# Varying a minibinder against an Aha1-like domain

How should a small protein cover a surface where charged and greasy side chains sit side by side? This site mixes arginines and glutamates with phenylalanines and a proline, so a binder must bury nonpolar surface without stranding charges away from water.

The target is an Activator of Hsp90 ATPase homologue 1/2-like C-terminal domain-containing protein from Actinomycetes: MASTPDVAKSVTVEATIEQAFAIFAGRPIEWWPESHVFVKDRQAITIEPFVGGRYFERGADGEEIAWGTITEWDPPKRLVMTWRVGPYWQPIFDDEKASFIKVDFEVVGPATTKVTLTHADLHRHGEIAEGIHKALDGPSPGETLEKYAGVVERHVPKAA

The starting minibinder has 63 residues: GVLLEYDPDEKMFEILIGYEDPNGEPRYLFMFFLAPSEEGRDEVMRLAENIYRRILDYVERRR

Predicted structure:
Amino acid sequence: MASTPDVAKSVTVEATIEQAFAIFAGRPIEWWPESHVFVKDRQAITIEPFVGGRYFERGADGEEIAWGTITEWDPPKRLVMTWRVGPYWQPIFDDEKASFIKVDFEVVGPATTKVTLTHADLHRHGEIAEGIHKALDGPSPGETLEKYAGVVERHVPKAA
Amino acid sequence: GVLLEYDPDEKMFEILIGYEDPNGEPRYLFMFFLAPSEEGRDEVMRLAENIYRRILDYVERRR
């Protein structure tokens, strides 16, 4: 067992795996917490669709601040990115101290997908890893995924 | 290619980027950019075109 365990949260959405992935990757501006922001007047959050791409926000003044780098891009099943943000929404300066966000999409019914978001390898944060784990093990990551599920519900029609 | 539309009800630009991946398969990226009006369309288009160029650079390196 690692000294700092992963934090995993899941939701089940009424969407195909392709729809669930597309909304996760394309619409984070709609579900990411508004208080979790570096830029002024945030207008966009973007996930670039390739290994080496950025996971970043952009403000109205054109400032861009990356939260991580894409390390796996396997639509519609999985994406993985580094996570360079600390427990109080502050930057982590050492690239070797970044943890990972791993997002897995699993078909669990004909139009039903389970989405699991895992904050992994928190030990890489070093001395602050336990603090980061405590912040992530609270309600916030689950509440963020519930907002994501609400965005899916808004954009994917229920069966007639 | 890059297609851009403004949604006045959601107050956002809706962007579709279509490209071929390194294997020649068609792929699509959807992006959304909050804006109170369609003023600034040219800047949003430039942003989308920058991302499109980064995708094409990636695809070229992988061929």

Every structure and outcome here is computed, and none is measured in a laboratory. Each step mutates the binder and compares the variant with the best design so far.

## Step 1: F33Q

Binder F33, on strand 3, rests against target Q43, A44 and R58. What happens with glutamine there?

Prediction: The modelled interface deteriorates sharply, and no reliable pose emerges. The flat ring probably supplies packing that a flexible amide cannot. F33 stays.

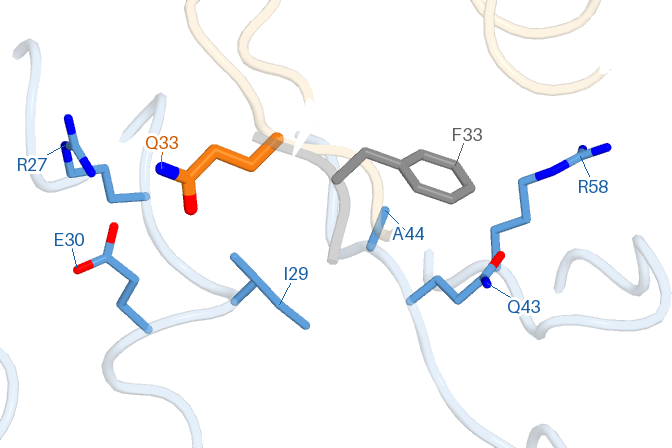
F33Q overlaid on the earlier pose near target Q43, A44 and R58, with the old side chain gray, the new one orange and target residues blue. Dashes in these pictures mark polar contacts in a single prediction; the text counts only contacts that most of the models share.

## Step 2: R54D

On the binder's helix, R54 touches target F50 and forms a salt bridge with E48, close to the target's own R54. How does aspartate fare?

Prediction: Predicted affinity is far lower, and the binder's placement becomes uncertain. Aspartate presumably loses the bridge and may repel target E48. Arginine is kept.

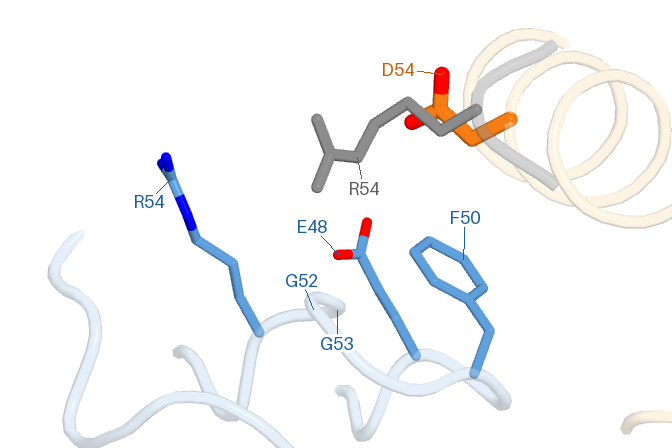
R54D beside target E48, F50 and R54.

## Step 3: L47F

Binder L47, also on the helix, touches target R58. What does phenylalanine do?

Prediction: The modelled interface improves, and L47F is carried forward. The ring reaches target F56 as well as R58, which plausibly explains the gain. Binder M31 also meets target T46, and the two chains' R54 residues now touch.

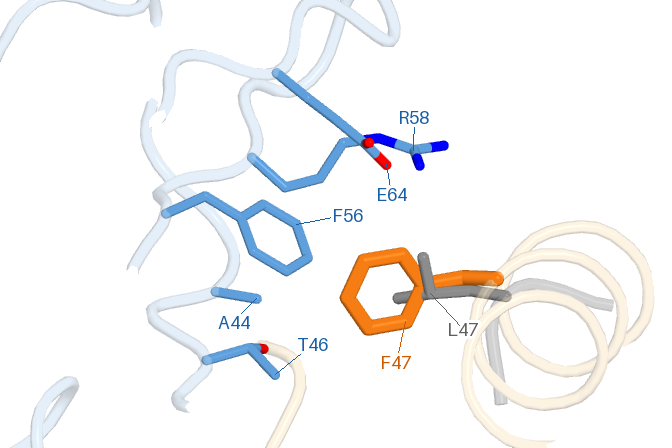
L47F beside target F56 and R58.

## Step 4: E43V

The binder's helical E43 forms a salt bridge with target R58. What follows from valine?

Prediction: This is expected to hurt badly, and the complex cannot be modelled with confidence. Valine cannot pair with arginine, so the missing bridge is the likely cause. E43 stays.

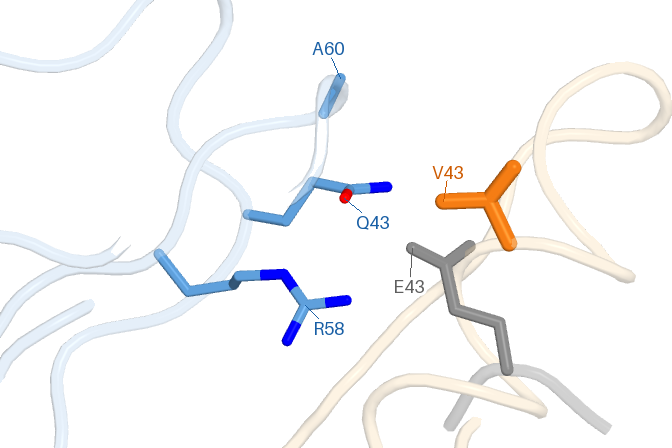
E43V overlaid on the earlier pose near target Q43, R58 and A60.

## Step 5: R54T

Binder R54 now lies against target E48 and R54, pairing with the glutamate. How does threonine compare?

Prediction: Predicted affinity is much lower, with no dependable pose. Relieving the repulsion between arginines apparently cannot repay the loss of the bridge. The mutation is dropped.

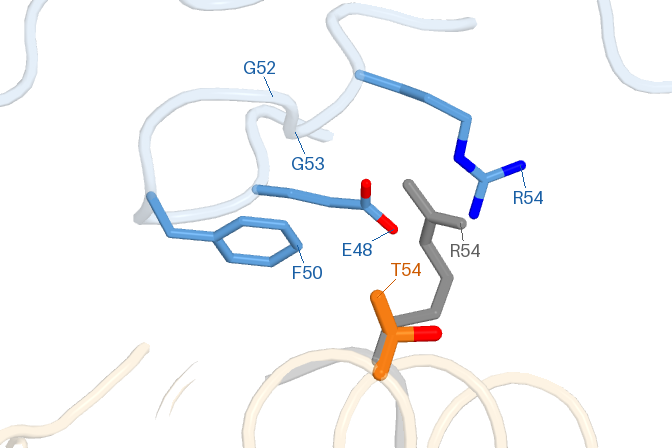
R54T overlaid on the earlier pose near target E48, F50 and R54.

## Step 6: F33Q

Binder F33 still touches target Q43, A44 and R58. What does glutamine do now that the binder carries F47?

Prediction: The modelled interface deteriorates, so F33 remains. Q33 touches target A44 and hydrogen-bonds to Q43 but leaves R58, and binder L34 loses a backbone hydrogen bond to target Q43. These losses seem to outweigh new contacts from binder M12 to target E30 and binder I51 to target F56.

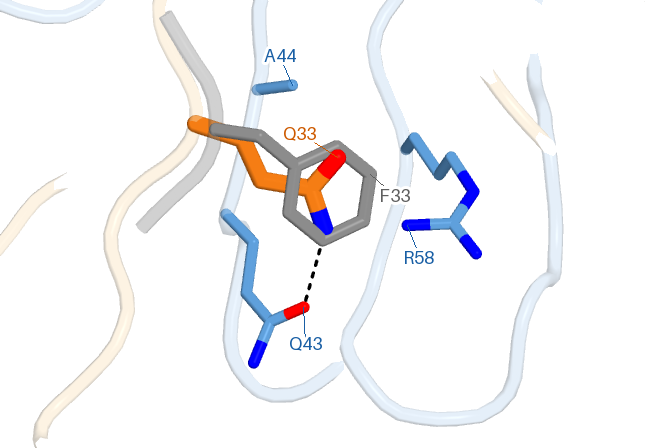
F33Q beside target Q43, A44 and R58.

## Step 7: R54M

Binder R54 pairs with target E48 and touches target R54. What happens with methionine, which is long but uncharged?

Prediction: The modelled interface deteriorates severely, leaving no trustworthy arrangement. Length alone seems insufficient, which points to the positive charge. Arginine stays.

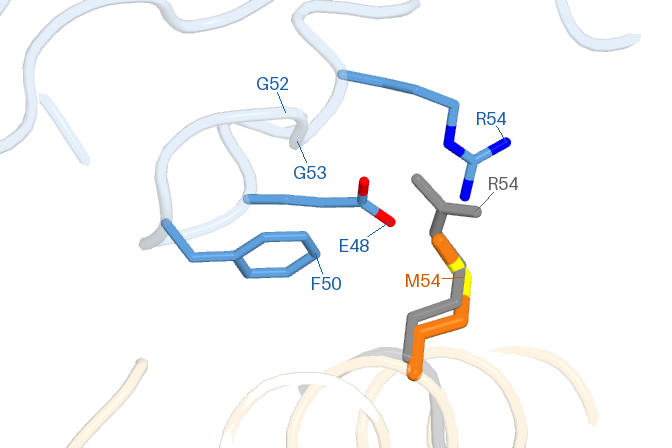
R54M overlaid on the earlier pose near target E48, F50 and R54.

## Step 8: L29A

Binder L29, on strand 3, leans on target P49. What comes of trimming it to alanine?

Prediction: Predicted affinity is higher, and L29A joins the best design so far. A29 only grazes target P49, and binder F32 loses contact with target G26. The contacts do not explain the gain.

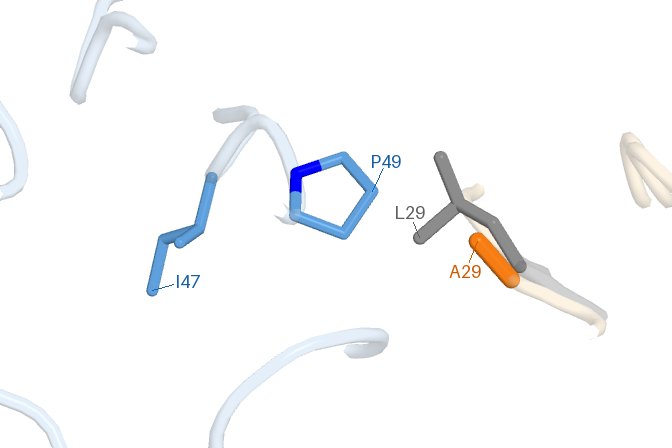
L29A beside target I47 and P49.

## Step 9: D9R

Binder D9 sits in a loop without lasting target contact. Does reversing its charge matter?

Prediction: The modelled interface is essentially unchanged. Arginine finds no steady partner either, probably because the loop is too far away. D9 is kept.

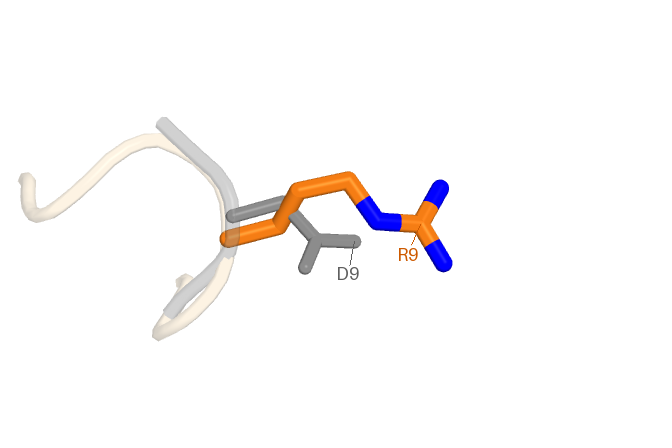
D9R, with no target residue close enough to draw.

## Step 10: F32Q/R62N

Binder F32, on strand 3, touches target R27, while the binder's helical R62 has no stable target contact. How do glutamine and asparagine fare?

Prediction: The pair is expected to help, and both are carried forward. Q32 touches target R27, I29 and E30 and hydrogen-bonds to E30. N62 remains unengaged, and binder F30 loses contact with target A22. An amide may suit this charged patch, but neither mutation is tested alone.

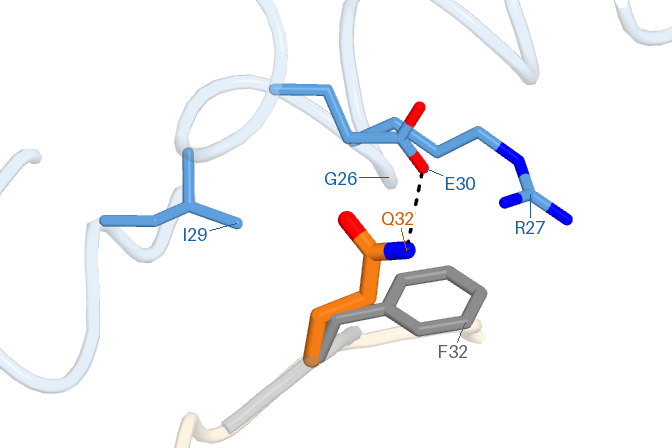
F32Q beside target R27, I29 and E30.

## Step 11: M31L/L34K

On strand 3, binder M31 touches target T46. Binder L34 touches target I29 and Q43, with backbone hydrogen bonds to the latter. What do leucine at 31 and lysine at 34 change?

Prediction: Predicted affinity is about the same, and neither is adopted. Those contacts all persist, and binder M12 meets target I29. Lysine's hydrocarbon stem probably stands in for leucine, while backbone bonds need no particular side chain.

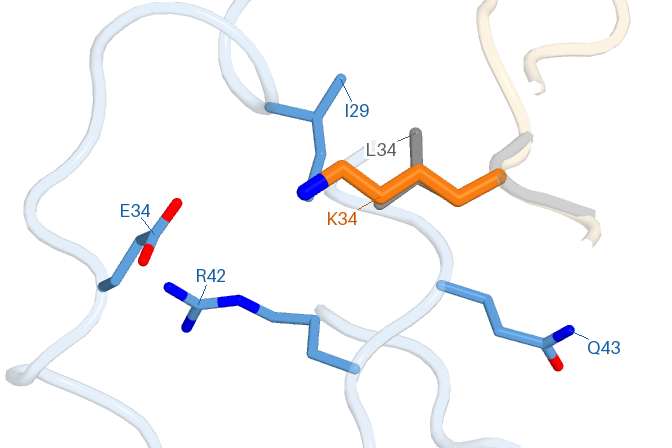
L34K beside target I29, R42 and Q43.

## Step 12: E39D

Binder E39 is a loop residue with no regular target partner. What does shortening it to aspartate do?

Prediction: Little effect is expected, and E39 stays. Aspartate keeps the charge and likewise makes no lasting contact.

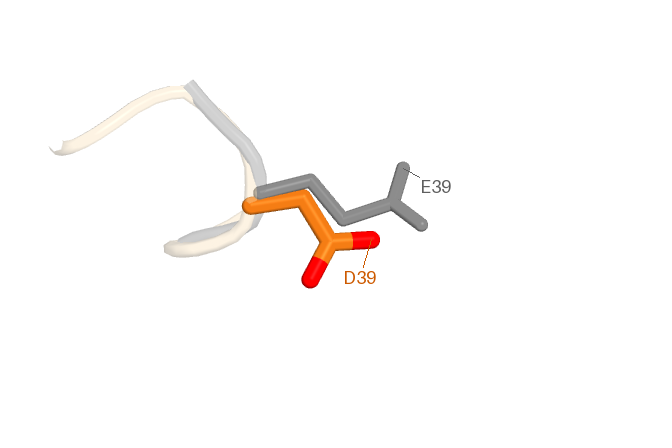
E39D, with no target residue near enough to show.

## Step 13: F33H/F47A

Binder F33 covers target Q43, A44 and R58, and binder F47 covers target F56 and R58. What happens with histidine and alanine, respectively?

Prediction: The modelled interface holds roughly level, and both phenylalanines stay. H33 retains target Q43 and A44 and hydrogen-bonds to R58, while A47 touches only R58. Binder I51 picks up target F56, and binder L34 loses a backbone hydrogen bond to target Q43. The new contacts may offset the losses, though the two mutations' effects cannot be separated.

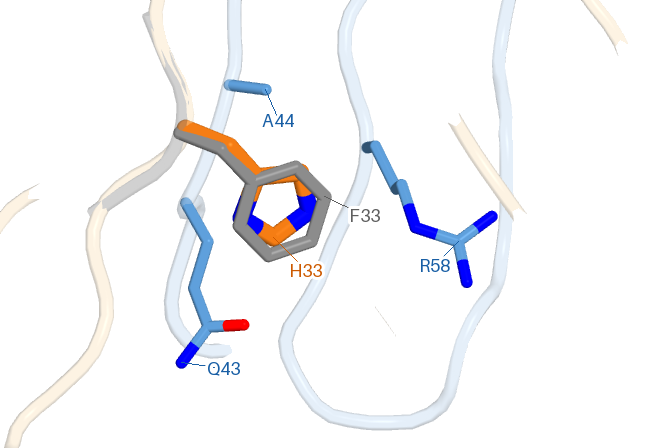
F33H beside target Q43, A44 and R58.

## Step 14: R54Y

Binder R54 touches target F50 and R54 and bridges to E48. How does tyrosine compare?

Prediction: Tyrosine is expected to hurt greatly, and no convincing pose is found. Like aspartate, threonine and methionine, it lacks the positive charge that target E48 appears to need. Arginine remains.

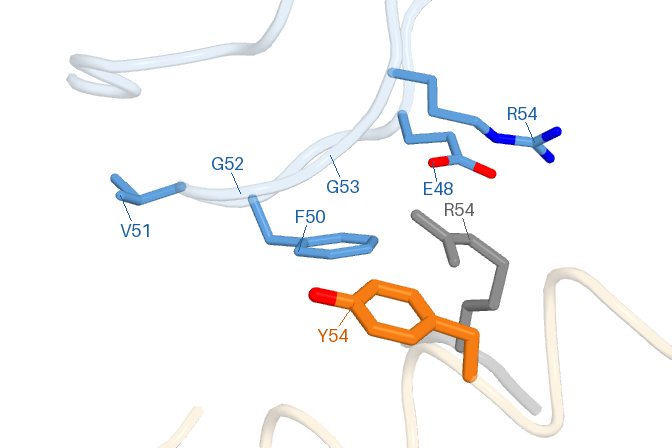
R54Y overlaid on the earlier pose near target E48, F50 and R54.

## Step 15: F30E/F33E

On strand 3, binder F30 lies against target G26 and R27, and binder F33 against target Q43, A44 and R58. What if both become glutamate?

Prediction: Predicted affinity is lower, and the pair is dropped. Binder E30 and E14 form salt bridges with target R27, binder E33 forms one with target R58, and binder A29 settles against target P49. However, binder E14 sits near the like-charged target E30, and binder Q32 loses target I29 and E30, including its hydrogen bond. The new bridges may not repay these costs and the loss of the rings.

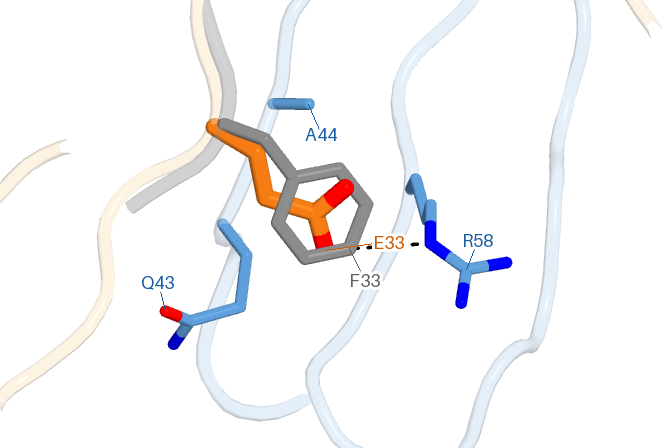
F33E beside target Q43, A44 and R58.

## Step 16: F47Y

Binder F47 rests on target F56 and R58. What does adding a hydroxyl do?

Prediction: Predicted affinity barely moves, so F47 stays. Tyrosine keeps both contacts and hydrogen-bonds to target T46, perhaps only replacing a bond it would make with water.

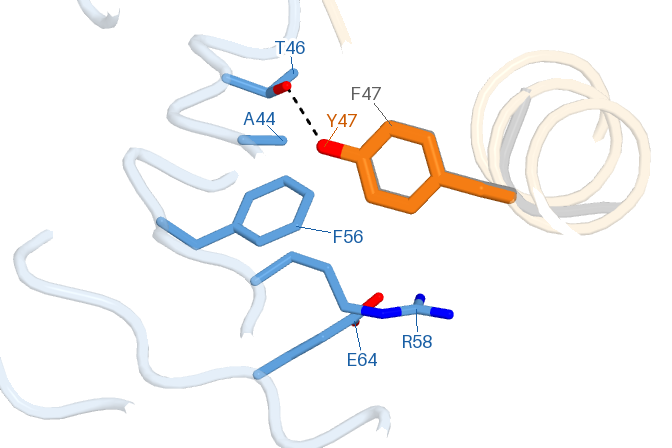
F47Y beside target T46, F56 and R58.

## Step 17: K11R/E39D

Neither binder K11, on strand 2, nor binder E39 engages the target steadily. What follows from arginine and aspartate?

Prediction: The modelled interface is much as before, and neither is kept. Both preserve their charge and still lack steady target contact.

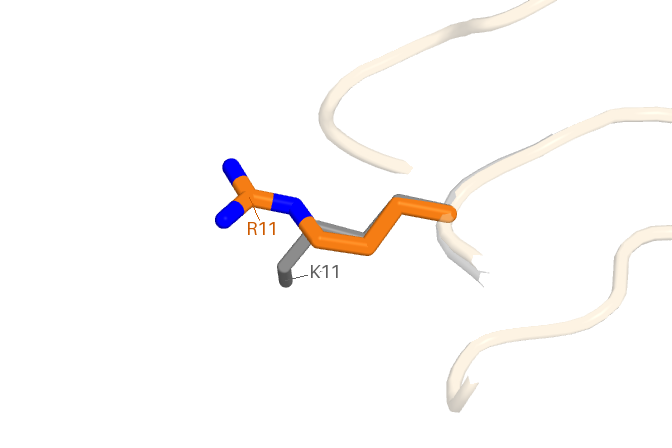
K11R, with no target residue within drawing range.

## Step 18: F30K/L34Y

Binder F30 touches target G26 and R27, while binder L34 touches target I29 and bonds through its backbone to Q43. How do lysine at 30 and tyrosine at 34 fare?

Prediction: The modelled interface deteriorates drastically, with no reliable placement, and the pair is dropped. Lysine may repel target R27, or tyrosine may crowd its neighbours, but this step cannot tell which.

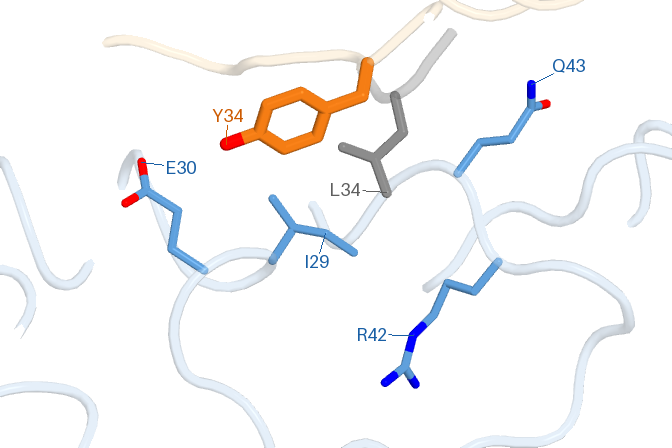
L34Y overlaid on the earlier pose near target I29, R42 and Q43.

## What this target wants

The best design overall carries L29A/F32Q/L47F/R62N. Its interface is modelled with confidence, and its predicted affinity is far higher than the starting design's.

Final sequence: GVLLEYDPDEKMFEILIGYEDPNGEPRYAFMQFLAPSEEGRDEVMRFAENIYRRILDYVERNR

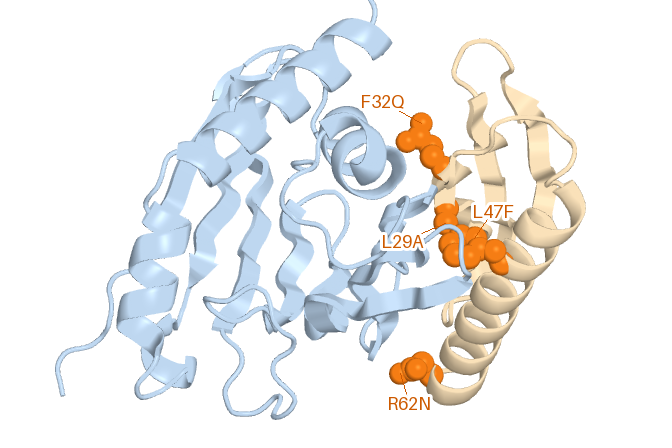
The final complex, with the target pale blue, the binder pale orange and side chains that differ from the start as orange spheres.

On the binder's helix, the predictions favor two charged anchors: arginine at 54 for target E48 and glutamate at 43 for target R58. They also favor phenylalanine or tyrosine at 47 against target F56 and R58, although alanine is tolerated alongside F33H. Binder I55 and Y58, never varied, cover the target's P49 and F50 patch.

On strand 3, they favor alanine over leucine at 29 and a ring at 33. Glutamine at 32 and phenylalanine at 30 are supported only by paired mutations. Binder position 31 offers a nonpolar side chain to target T46, and position 34 bonds through its backbone to target Q43 with either leucine or lysine.

The predictions argue against removing either charged anchor, placing glutamine at 33, or introducing F30E/F33E or F30K/L34Y. An extra salt bridge or hydrogen bond does not by itself raise predicted affinity, and the mutations tried at binder positions 9, 11 and 39 make little difference.